Engineer: The target is the damage-inducible protein DinB from Spirochaetota, possibly just one domain of it: MKDCLIAMAKYNRQANEAMCVILKSADKEKIGKDCGTFYHSALGALGHIAAAEAIWLKRFASFGAYAPLEKSKTLGMEMDAIKARIAVDLSEAASLLDELDVVLLEYVEALSDAELSKTVQYKNTRGDVFEKAYWQTILHALTHGIHHRGEVSAMLDIQGIKNDFSGFTSYTY

The starting binder is this nanobody: QVQLQESGGGLVQAGGSLRLSCAVSGITVSDYFMYWYRQAPGKQRELVAIIDDDGEASYADSAKGRFTISRDNTKNTVYLQMDNLKPEDTAVYYCNAKRERGGYWGQGTQVTVSS

Co-folded model of the target and the binder:
């Protein structure tokens, strides 16, 4: 279980890295164009990926004491400040996402299989309580990234920007 | 059998230049996204540059303005021209070919930049 989650966290960082390099080289008008999706544009989807990952990492910090989460200056920022940094420009959003991806990878590497089988509780922003297996919460954060990178890829395709960052077997683990 | 063979690494002084080559057999480089990655000791492998199947280049921030990715379709070879080299550029450099359902990796070539 842990080895699979580690591979997925490594993929998460490598895929985000390739995606951001492509976005930074692309026509700014095209990556900001509203394609009719929920987050509107490729840039909108990138911002959501970063914000959602920060939210999940803060939730994980409530599950126990983990050095990678405690030492992160980025996770020490309030969510409003994180969102403000995302909104500055593409370069800041990409830098923040990579900082979060490193923290997520180091955090997953620090987990044990015994911890991952335990039940954890967290609340959403409405105060609803959820009870899930620990590994399910990690997998949710990682599959959320996969889902929205797929949206970015499709929007880039529509805009005529070639991309090939989604292939899991194209990276090293 | 697909092979990616990097060459052109070596020892160079800071401020110098090197040109890396990735000779490819078994696939056609213009059908793939071609990548250069690097890995310094004790660090994670990082992306340096991409050249897409139309020949459009994209660069990581660490490479912009100093490195140039290119290809020669007649030689089925991808290049990385590295100028104004810094000690921080010391790493093993890897060539990688990506297409939708997988990819191929070279064995790497060592670049060492002395101060």
């Amino acid at each position: 279980m842990k080895d699979c989650l580690i591979a997925m966290a490594k993929y998460n960082r490598q895929a985000n890295e390739a995606m951001c390099v492509i976005l930074k080289s692309a026509d700014k008008e095209k990556i900001g164009k509203d394609c009719g999706t929920f987050y509107h544009s490729a840039l909108g989807a990138l911002g959501h990926i970063a914000a959602a990952e920060a939210i999940w990492l803060k939730r994980f910090a409530s599950f126990g004491a983990y050095a990678p989460l405690e030492k992160s200056k980025t996770l020490g920022m309030e969510m409003d400040a994180i969102k403000a940094r995302i909104a500055v420009d593409l370069s800041e959003a990409a830098s923040l996402l990579d900082e979060l991806d490193v923290v997520l990878l180091e955090y997953v590497e620090a987990l044990s299989d015994a911890e991952l089988s335990k039940t954890v509780q967290y609340k959403n922003t409405r105060g609803d309580v959820f009870e899930k297996a620990y590994w399910q919460t990690i997998l949710h954060a990682l599959t959320h990234g996969i889902h929205h990178r797929g949206e970015v890829s499709a929007m880039l395709d529509i805009q005529g920007i070639k991309n090939d960052f989604s292939g899991f077997t194209s990276y090293t683990y | 059998q697909v092979q990616l063979q990097e060459s052109g690494g070596g020892l160079v002084q800071a401020g110098g230049s090197l040109r890396l080559s990735c000779a490819v057999s078994g696939i056609t480089v213009s059908d793939y996204f071609m990548y250069w990655y690097r890995q310094a000791p004790g660090k994670q492998r990082e992306l340096v540059a991409i050249i897409d199947d139309d020949g459009e280049a994209s660069y990581a921030d660490s490479a912009k303005g100093r490195f140039t990715i290119s290809r020669d379709n007649t030689k089925n070879t991808v290049y990385l021209q590295m100028d104004n080299l810094k000690p921080e550029d010391t790493a093993v450099y890897y060539c990688n070919a990506k297409r939708e359902r997988g990819g191929y990796w070279g064995q790497g070539t060592q670049v060492t930049v002395s101060s």

Where does it sit?

Analyst: On a helical face and neighbouring loops. Numbering sequentially along each chain, the binder's framework and CDR2 meet the target from Arg13 to Ser25, while all three CDRs reach the stretch from Lys162 to Thr172. Every structure and outcome here is a computed prediction, and real binding may differ.

Engineer: In CDR3, the binder's Arg99 only grazes the target's Asp164 and Ser170. Is binding gained or reduced with R99I?

Analyst: Neither; it's predicted to be unchanged. Isoleucine still brushes Ser170, and the binder's Gly102 loses its backbone hydrogen bond to that serine. The arginine's charge seems to contribute little, and the starting design remains the current lead.

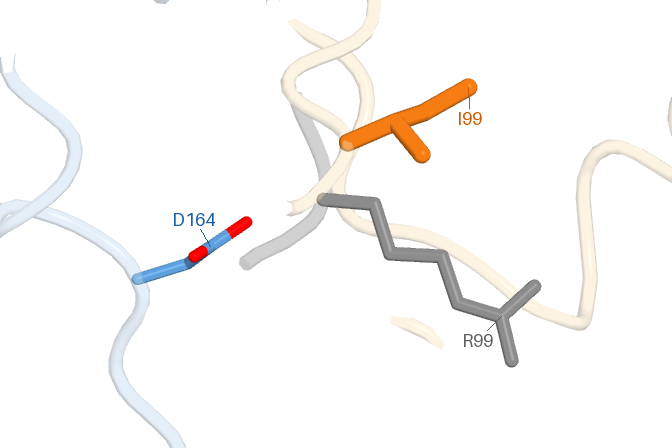
R99I beside the target's Asp164, with the old side chain gray, the new one orange and target residues blue. In every panel, a dashed line is a polar contact in that particular model; a bond that most other predictions lack is treated as absent in the text.

Engineer: Further along CDR3, Glu100 hydrogen-bonds through its backbone to the target's Asp164, and Arg101 skims Thr169. Is binding diminished in the mutant with E100G and R101D?

Analyst: No; it is predicted to be enhanced, and this becomes the current lead. The backbone of Gly100 bonds to both Asp164 and Ser170, and that of Asp101 to Thr169. Glycine's flexibility may let the loop settle closer, but the credit can't be divided between the mutations.

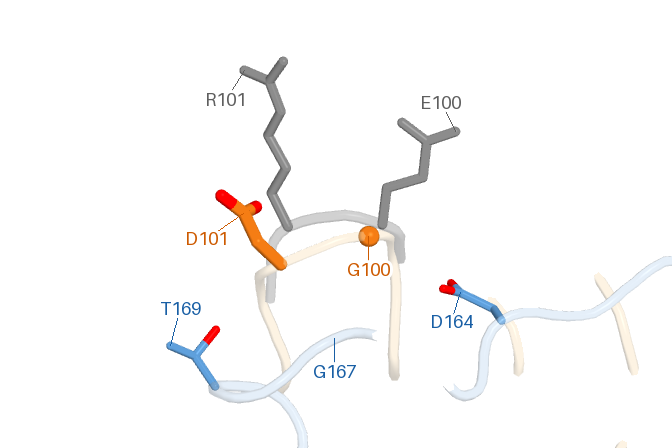
E100G and R101D with the target's Asp164, Gly167 and Thr169.

Engineer: In CDR2, Asp52 rests against the target's Lys162. Should D52L be considered a downgrade from the current lead?

Analyst: Yes, a large predicted downgrade, so Asp52 stays. The mutant can't be placed on the target with confidence. With no reliable contacts to inspect, I can only suggest that leucine removes useful negative charge near the lysine or disturbs the loop's shape.

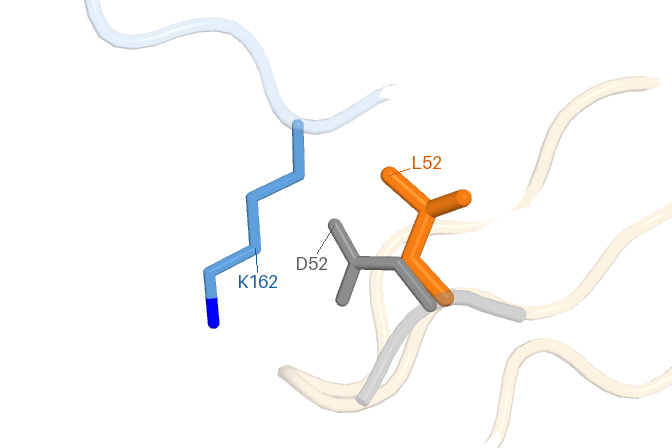
D52L and the target's Lys162.

Engineer: Back in CDR3, Gly102 makes a backbone hydrogen bond to the target's Ser170. After G102I, how well does this binder bind?

Analyst: Probably better than before, according to the prediction, and Ile102 joins the current lead. The hydrogen bond disappears and isoleucine only brushes Ser170, so the contacts don't explain the gain. A branched residue might steady the loop.

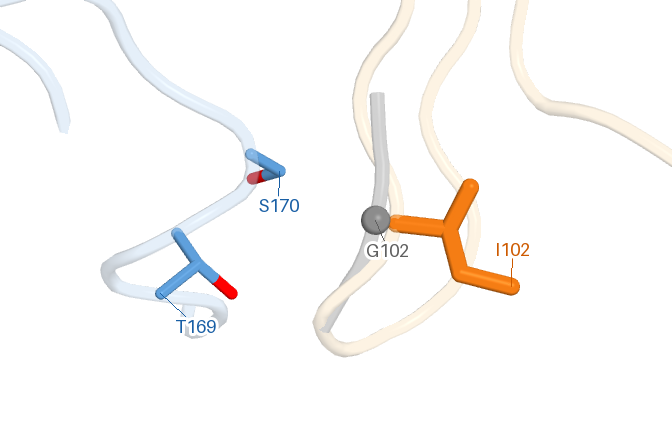
G102I near the target's Thr169 and Ser170.

Engineer: Tyr59 in CDR2 lightly touches the target's Val21 and Ser25, and Asp101 has its backbone bond to Thr169. Is the mutant with Y59F and D101K predicted to be the better binder?

Analyst: No, predicted worse, and neither mutation is kept. Phe59 makes the same light contacts, and Lys101 keeps the backbone bond. The cost could come from the missing hydroxyl, the reversed charge or both.

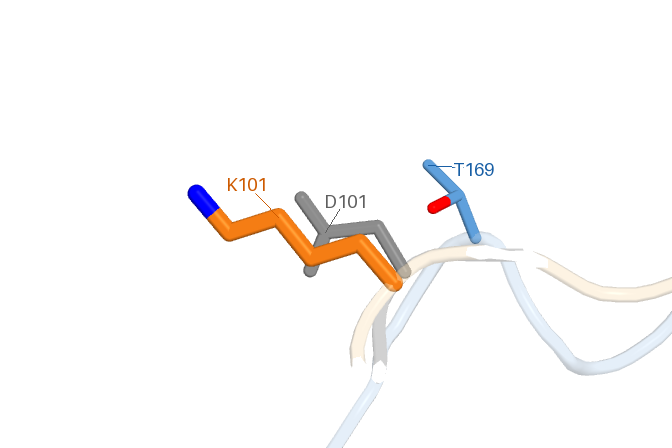
D101K beside the target's Thr169.

Engineer: Phe33 in CDR1 lies against the target's Lys162, Asn163 and Asp164. Is binding gained or reduced with F33W?

Analyst: Neither; the prediction is about level, so Phe33 stays. Tryptophan covers the same residues and also reaches Ile22. The binder's Arg45 now meets Thr172 and Gly100 bonds to Ser170, but Ile50 loses its packing on Ile22, as does Asp53 on Lys162. The larger ring seems to trade contacts with its neighbours.

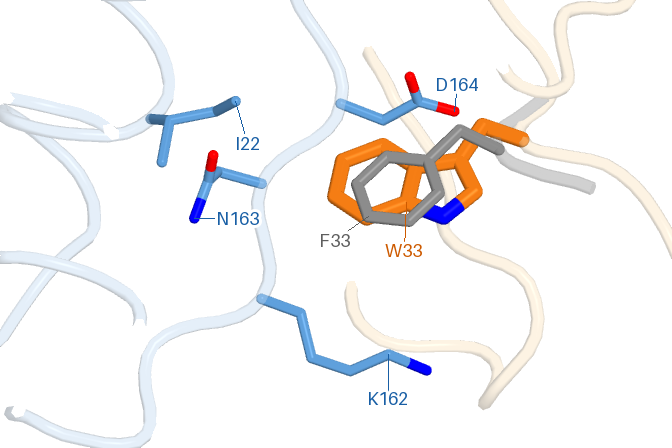
F33W with the target's Ile22, Lys162, Asn163 and Asp164.

Engineer: Asp53 in CDR2 both leans on the target's Lys162 and forms a salt bridge with it. Is binding diminished in the D53E mutant?

Analyst: No, it is predicted to be undiminished, though no better, and the current lead stands. Glutamate keeps the salt bridge without the packing, and the framework's Gln44 stops packing on the target's Arg13. The charge probably matters more here than side-chain length.

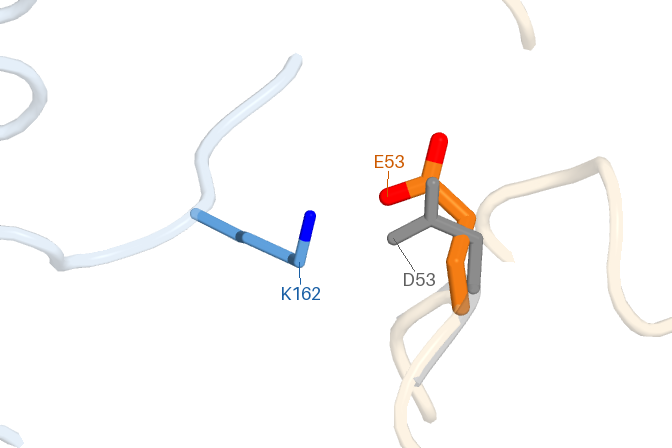
D53E beside the target's Lys162.

Engineer: In the current lead, Arg99 makes only glancing contact with the target's Asp164. Would R99D count as a downgrade?

Analyst: No, essentially a lateral move in the prediction, and it isn't adopted. Asp99 puts a negative charge near Asp164, and Gln44 again loses its packing on Arg13. Like charges should repel, but arginine, isoleucine and aspartate all fare similarly, suggesting a position on the margin of the interface.

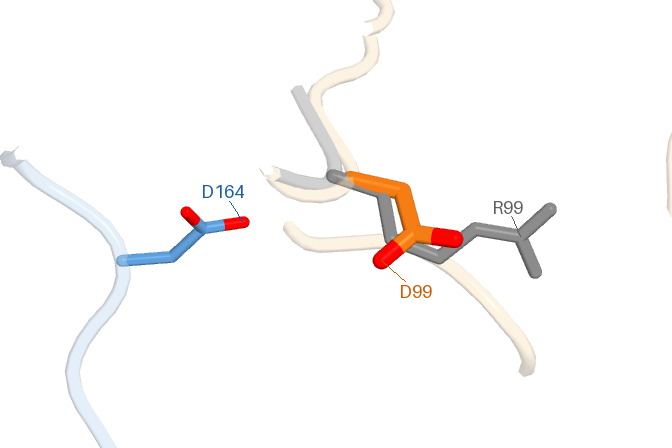
R99D near the target's Asp164.

Engineer: Ile50 in CDR2 sits against Val21 and Ile22 on the target's helix. After I50L, how well does this binder bind?

Analyst: Probably about as well as before, by the prediction, so Ile50 remains. Leucine holds on to Ile22 but lets go of Val21, and Gln44 slips from its packing on Arg13. Either aliphatic shape appears adequate for this hydrophobic patch.

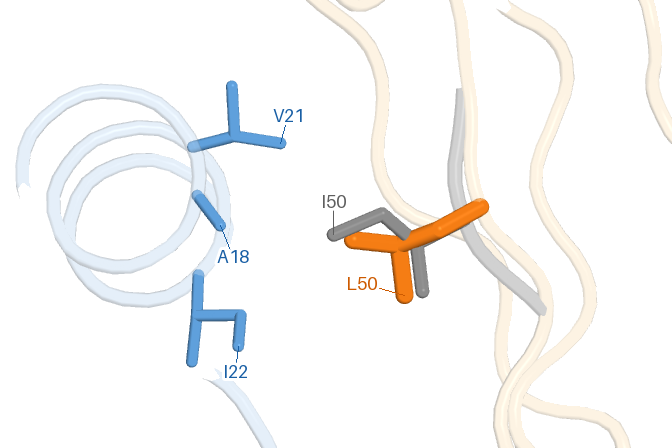
I50L with the target's Ala18, Val21 and Ile22.

Engineer: Return to Phe33, with its ring across the target's Lys162, Asn163 and Asp164. Is F33Y predicted to be the better binder?

Analyst: No, predicted worse, and it is set aside. Tyrosine keeps the packing and even adds a hydrogen bond to the backbone of Asn163, so the contacts don't account for the loss. Perhaps taking the hydroxyl out of water costs more than that bond repays.

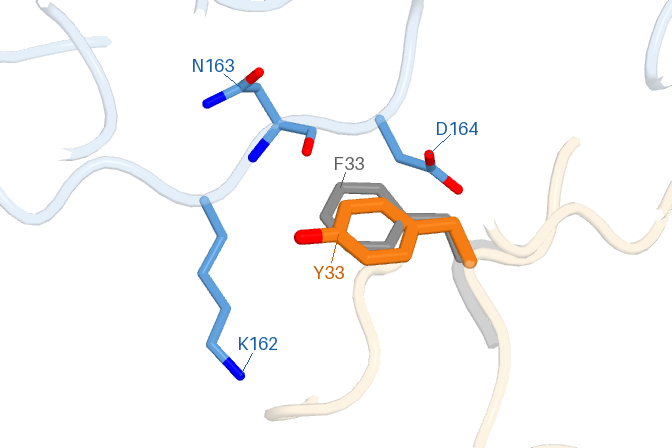
F33Y with the target's Lys162, Asn163 and Asp164.

Engineer: At that same position over the target's Lys162 to Asp164, is binding gained or reduced with F33V?

Analyst: Reduced, and greatly so in the prediction; Phe33 is retained. Valine manages only a faint touch on Asp164, while the binder's Ile50 loses its packing on Ile22 and Gln44 on Arg13. Valine is hydrophobic too, so what it lacks is probably the reach and flat face of a ring.

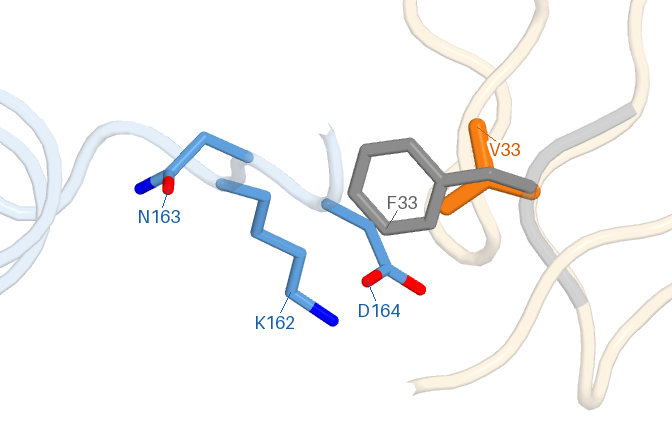
F33V with the target's Lys162, Asn163 and Asp164.

Engineer: In CDR3, Arg99 grazes the target's Asp164, and Gly103 grazes Thr169 and Ser170. Is binding diminished with R99T and G103K together?

Analyst: Yes, it is predicted to be severely diminished, and both are discarded. No trustworthy arrangement of the complex emerges. Since position 99 tolerates other substitutions, I suspect lysine crowds the loop or prevents a bend that glycine allows, but no mutant tests G103K alone.

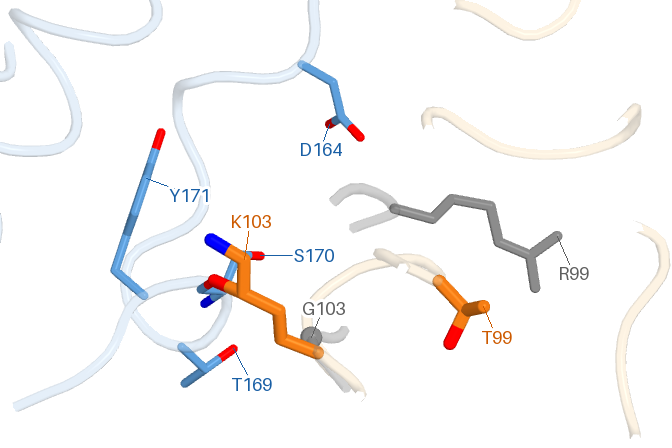
R99T and G103K with the target's Asp164, Thr169, Ser170 and Tyr171.

Engineer: Asp31 in CDR1 has no consistent contact with the target. Should we regard D31E as a downgrade from the current lead?

Analyst: No, it is predicted to be a sideways step, and Asp31 stays. Glutamate makes no lasting contact either. Keeping the same charge away from the interface would be expected to do little.

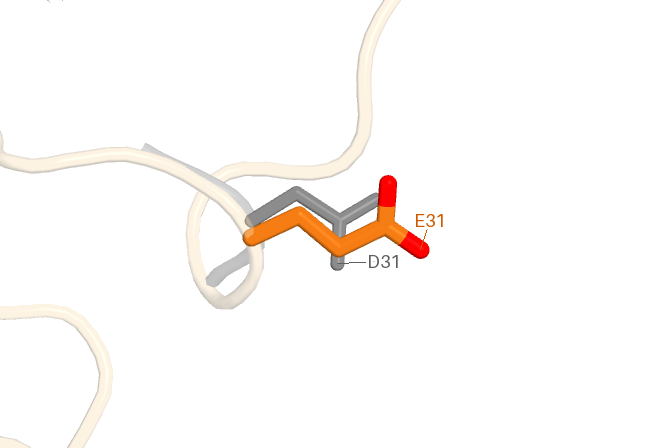
D31E, with no target residue close enough to be drawn.

Engineer: Glu56 in CDR2 also lacks a stable contact with the target. After E56K, how well does this binder bind?

Analyst: Probably better than before; the prediction improves, and Lys56 enters the current lead. The lysine just reaches the target's Ser25. That contact is light, so the gain may also come from easing repulsion among the binder's Asp52, Asp53 and Asp54.

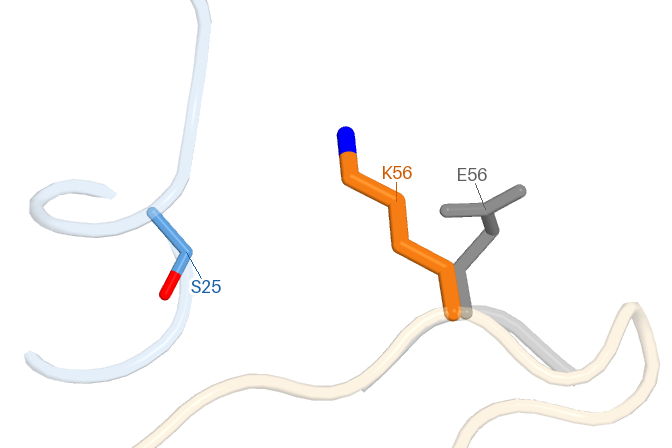
E56K near the target's Ser25.

Engineer: Asn96, at the base of CDR3, brushes the target's Ser170. Is the N96P mutant predicted to be the better binder?

Analyst: Yes, predicted better, and it becomes the current lead. Proline has no steady target contact itself, but the framework gains some: Gln44 packs against the target's Leu105, and Arg45 hydrogen-bonds to Gln14 and the backbone of Thr172. Proline restricts the backbone, which may alter how CDR3 and the adjoining framework sit.

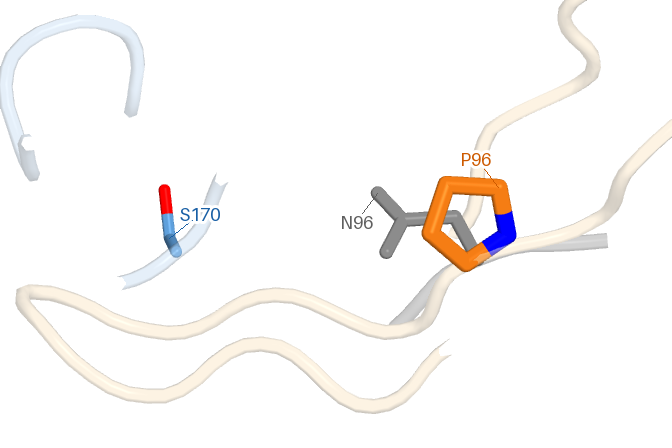
N96P near the target's Ser170.

Engineer: In CDR2, Asp52 now only skims the target's Lys162, and Tyr59 skims Val21 and Ser25. Is binding gained or reduced with D52E and Y59F?

Analyst: Reduced, the prediction says, so neither is carried forward. Glu52 still skims Lys162, while Phe59 touches only Val21. The binder's Ile50 loses its packing on Ala18, and Asp54 on Lys162, hinting that CDR2 shifts. Both mutants containing Y59F fare worse, but each has a second mutation, so the blame is unresolved.

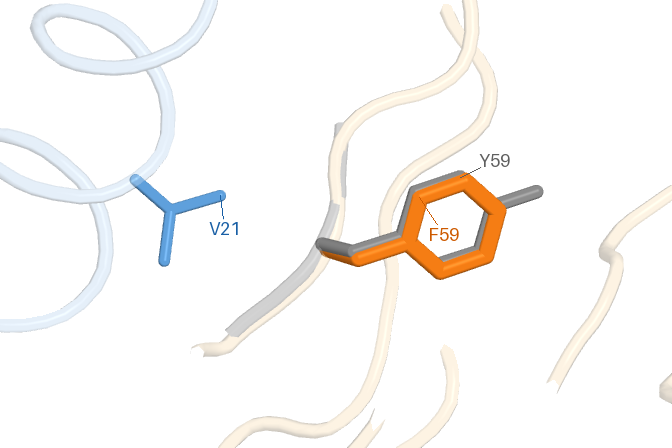
Y59F beside the target's Val21.

Engineer: Lys98 in CDR3 lies along the target's Ser170 and Tyr171. Is binding diminished in the K98S mutant?

Analyst: Yes, diminished in the prediction, and Lys98 is kept. Ser98 and the binder's Tyr35 gain hydrogen bonds to Asp164, and Gly100 gains one to Ser170. But the packing on Ser170 and Tyr171 goes, and Gln44 loses both its bond and its packing with Arg13. The new bonds apparently can't make up for those losses.

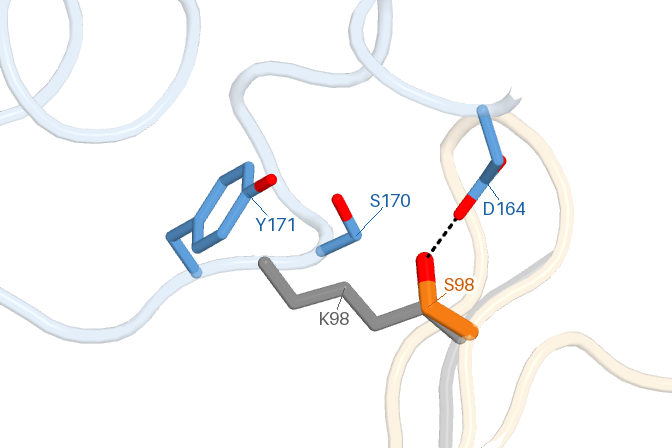
K98S with the target's Asp164, Ser170 and Tyr171.

Engineer: Asp101 uses its backbone to hydrogen-bond with the target's Thr169 and with the backbone of Ser170. Is D101E a downgrade from the current lead?

Analyst: No, a lateral move as predicted here, and Asp101 remains. Glutamate preserves both bonds and the charge, which probably explains why the extra length matters little.

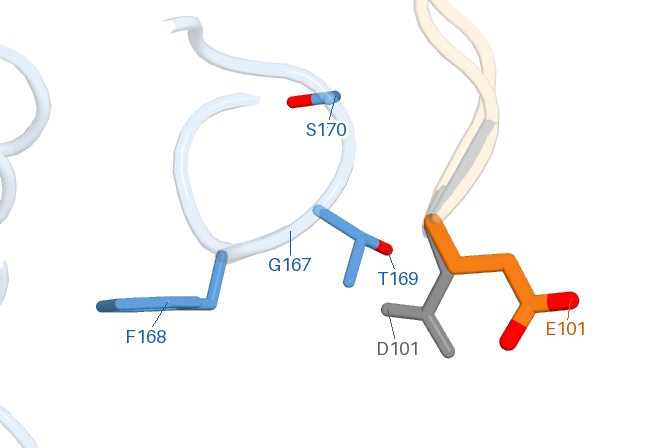
D101E with the target's Gly167, Phe168, Thr169 and Ser170.

Engineer: Which design comes out best overall?

Analyst: The one carrying E56K, N96P, E100G, R101D and G102I. It is predicted to bind far better than the start, with a confidently modelled interface. Its sequence is: QVQLQESGGGLVQAGGSLRLSCAVSGITVSDYFMYWYRQAPGKQRELVAIIDDDGKASYADSAKGRFTISRDNTKNTVYLQMDNLKPEDTAVYYCPAKRGDIGYWGQGTQVTVSS

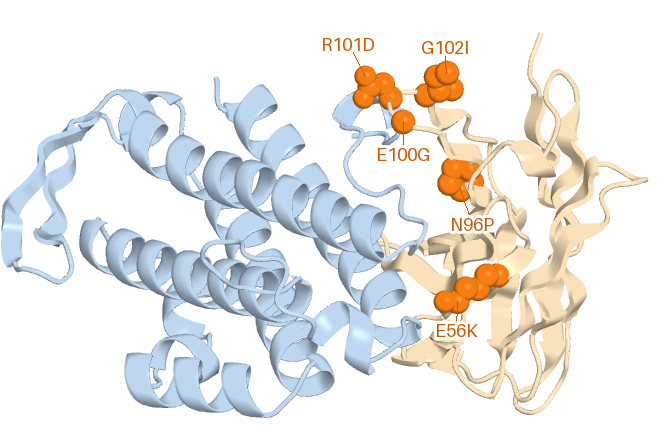
The whole final complex, with the target pale blue, the binder pale orange and side chains that differ from the start as orange spheres.

Engineer: So what does this target want from a binder?

Analyst: Around the target's Lys162 to Asp164, the predictions favor phenylalanine or tryptophan at binder position 33, and acids at 53 and 54 for salt bridges to Lys162. Asp52 is best retained, and Tyr35 bonds to the backbone of Asp164.

On the helical face, they favor aliphatic side chains at 47 and 50 over the target's Ala18, Val21 and Ile22, with polar residues around them. In the best design, Gln44 and Arg45 engage Arg13 and Gln14, Asp61 pairs with Lys24, Ser58 bonds to Ser25, and Lys56 bonds to that serine's backbone.

For CDR3, they favor Pro96 and Ile102, perhaps for shape, and Gly100 followed by an acid, using backbone bonds to the target's Asp164, Thr169 and Ser170. The long side chain of Lys98 and the framework's Trp105 cover Tyr171. Position 99 is permissive on its own.

They argue against valine or tyrosine at 33, leucine at 52, serine at 98, and the pairs R99T with G103K, Y59F with D101K, and D52E with Y59F. An added hydrogen bond alone is a poor guide: here the predictions seem to reward preserved packing and a well-seated loop more.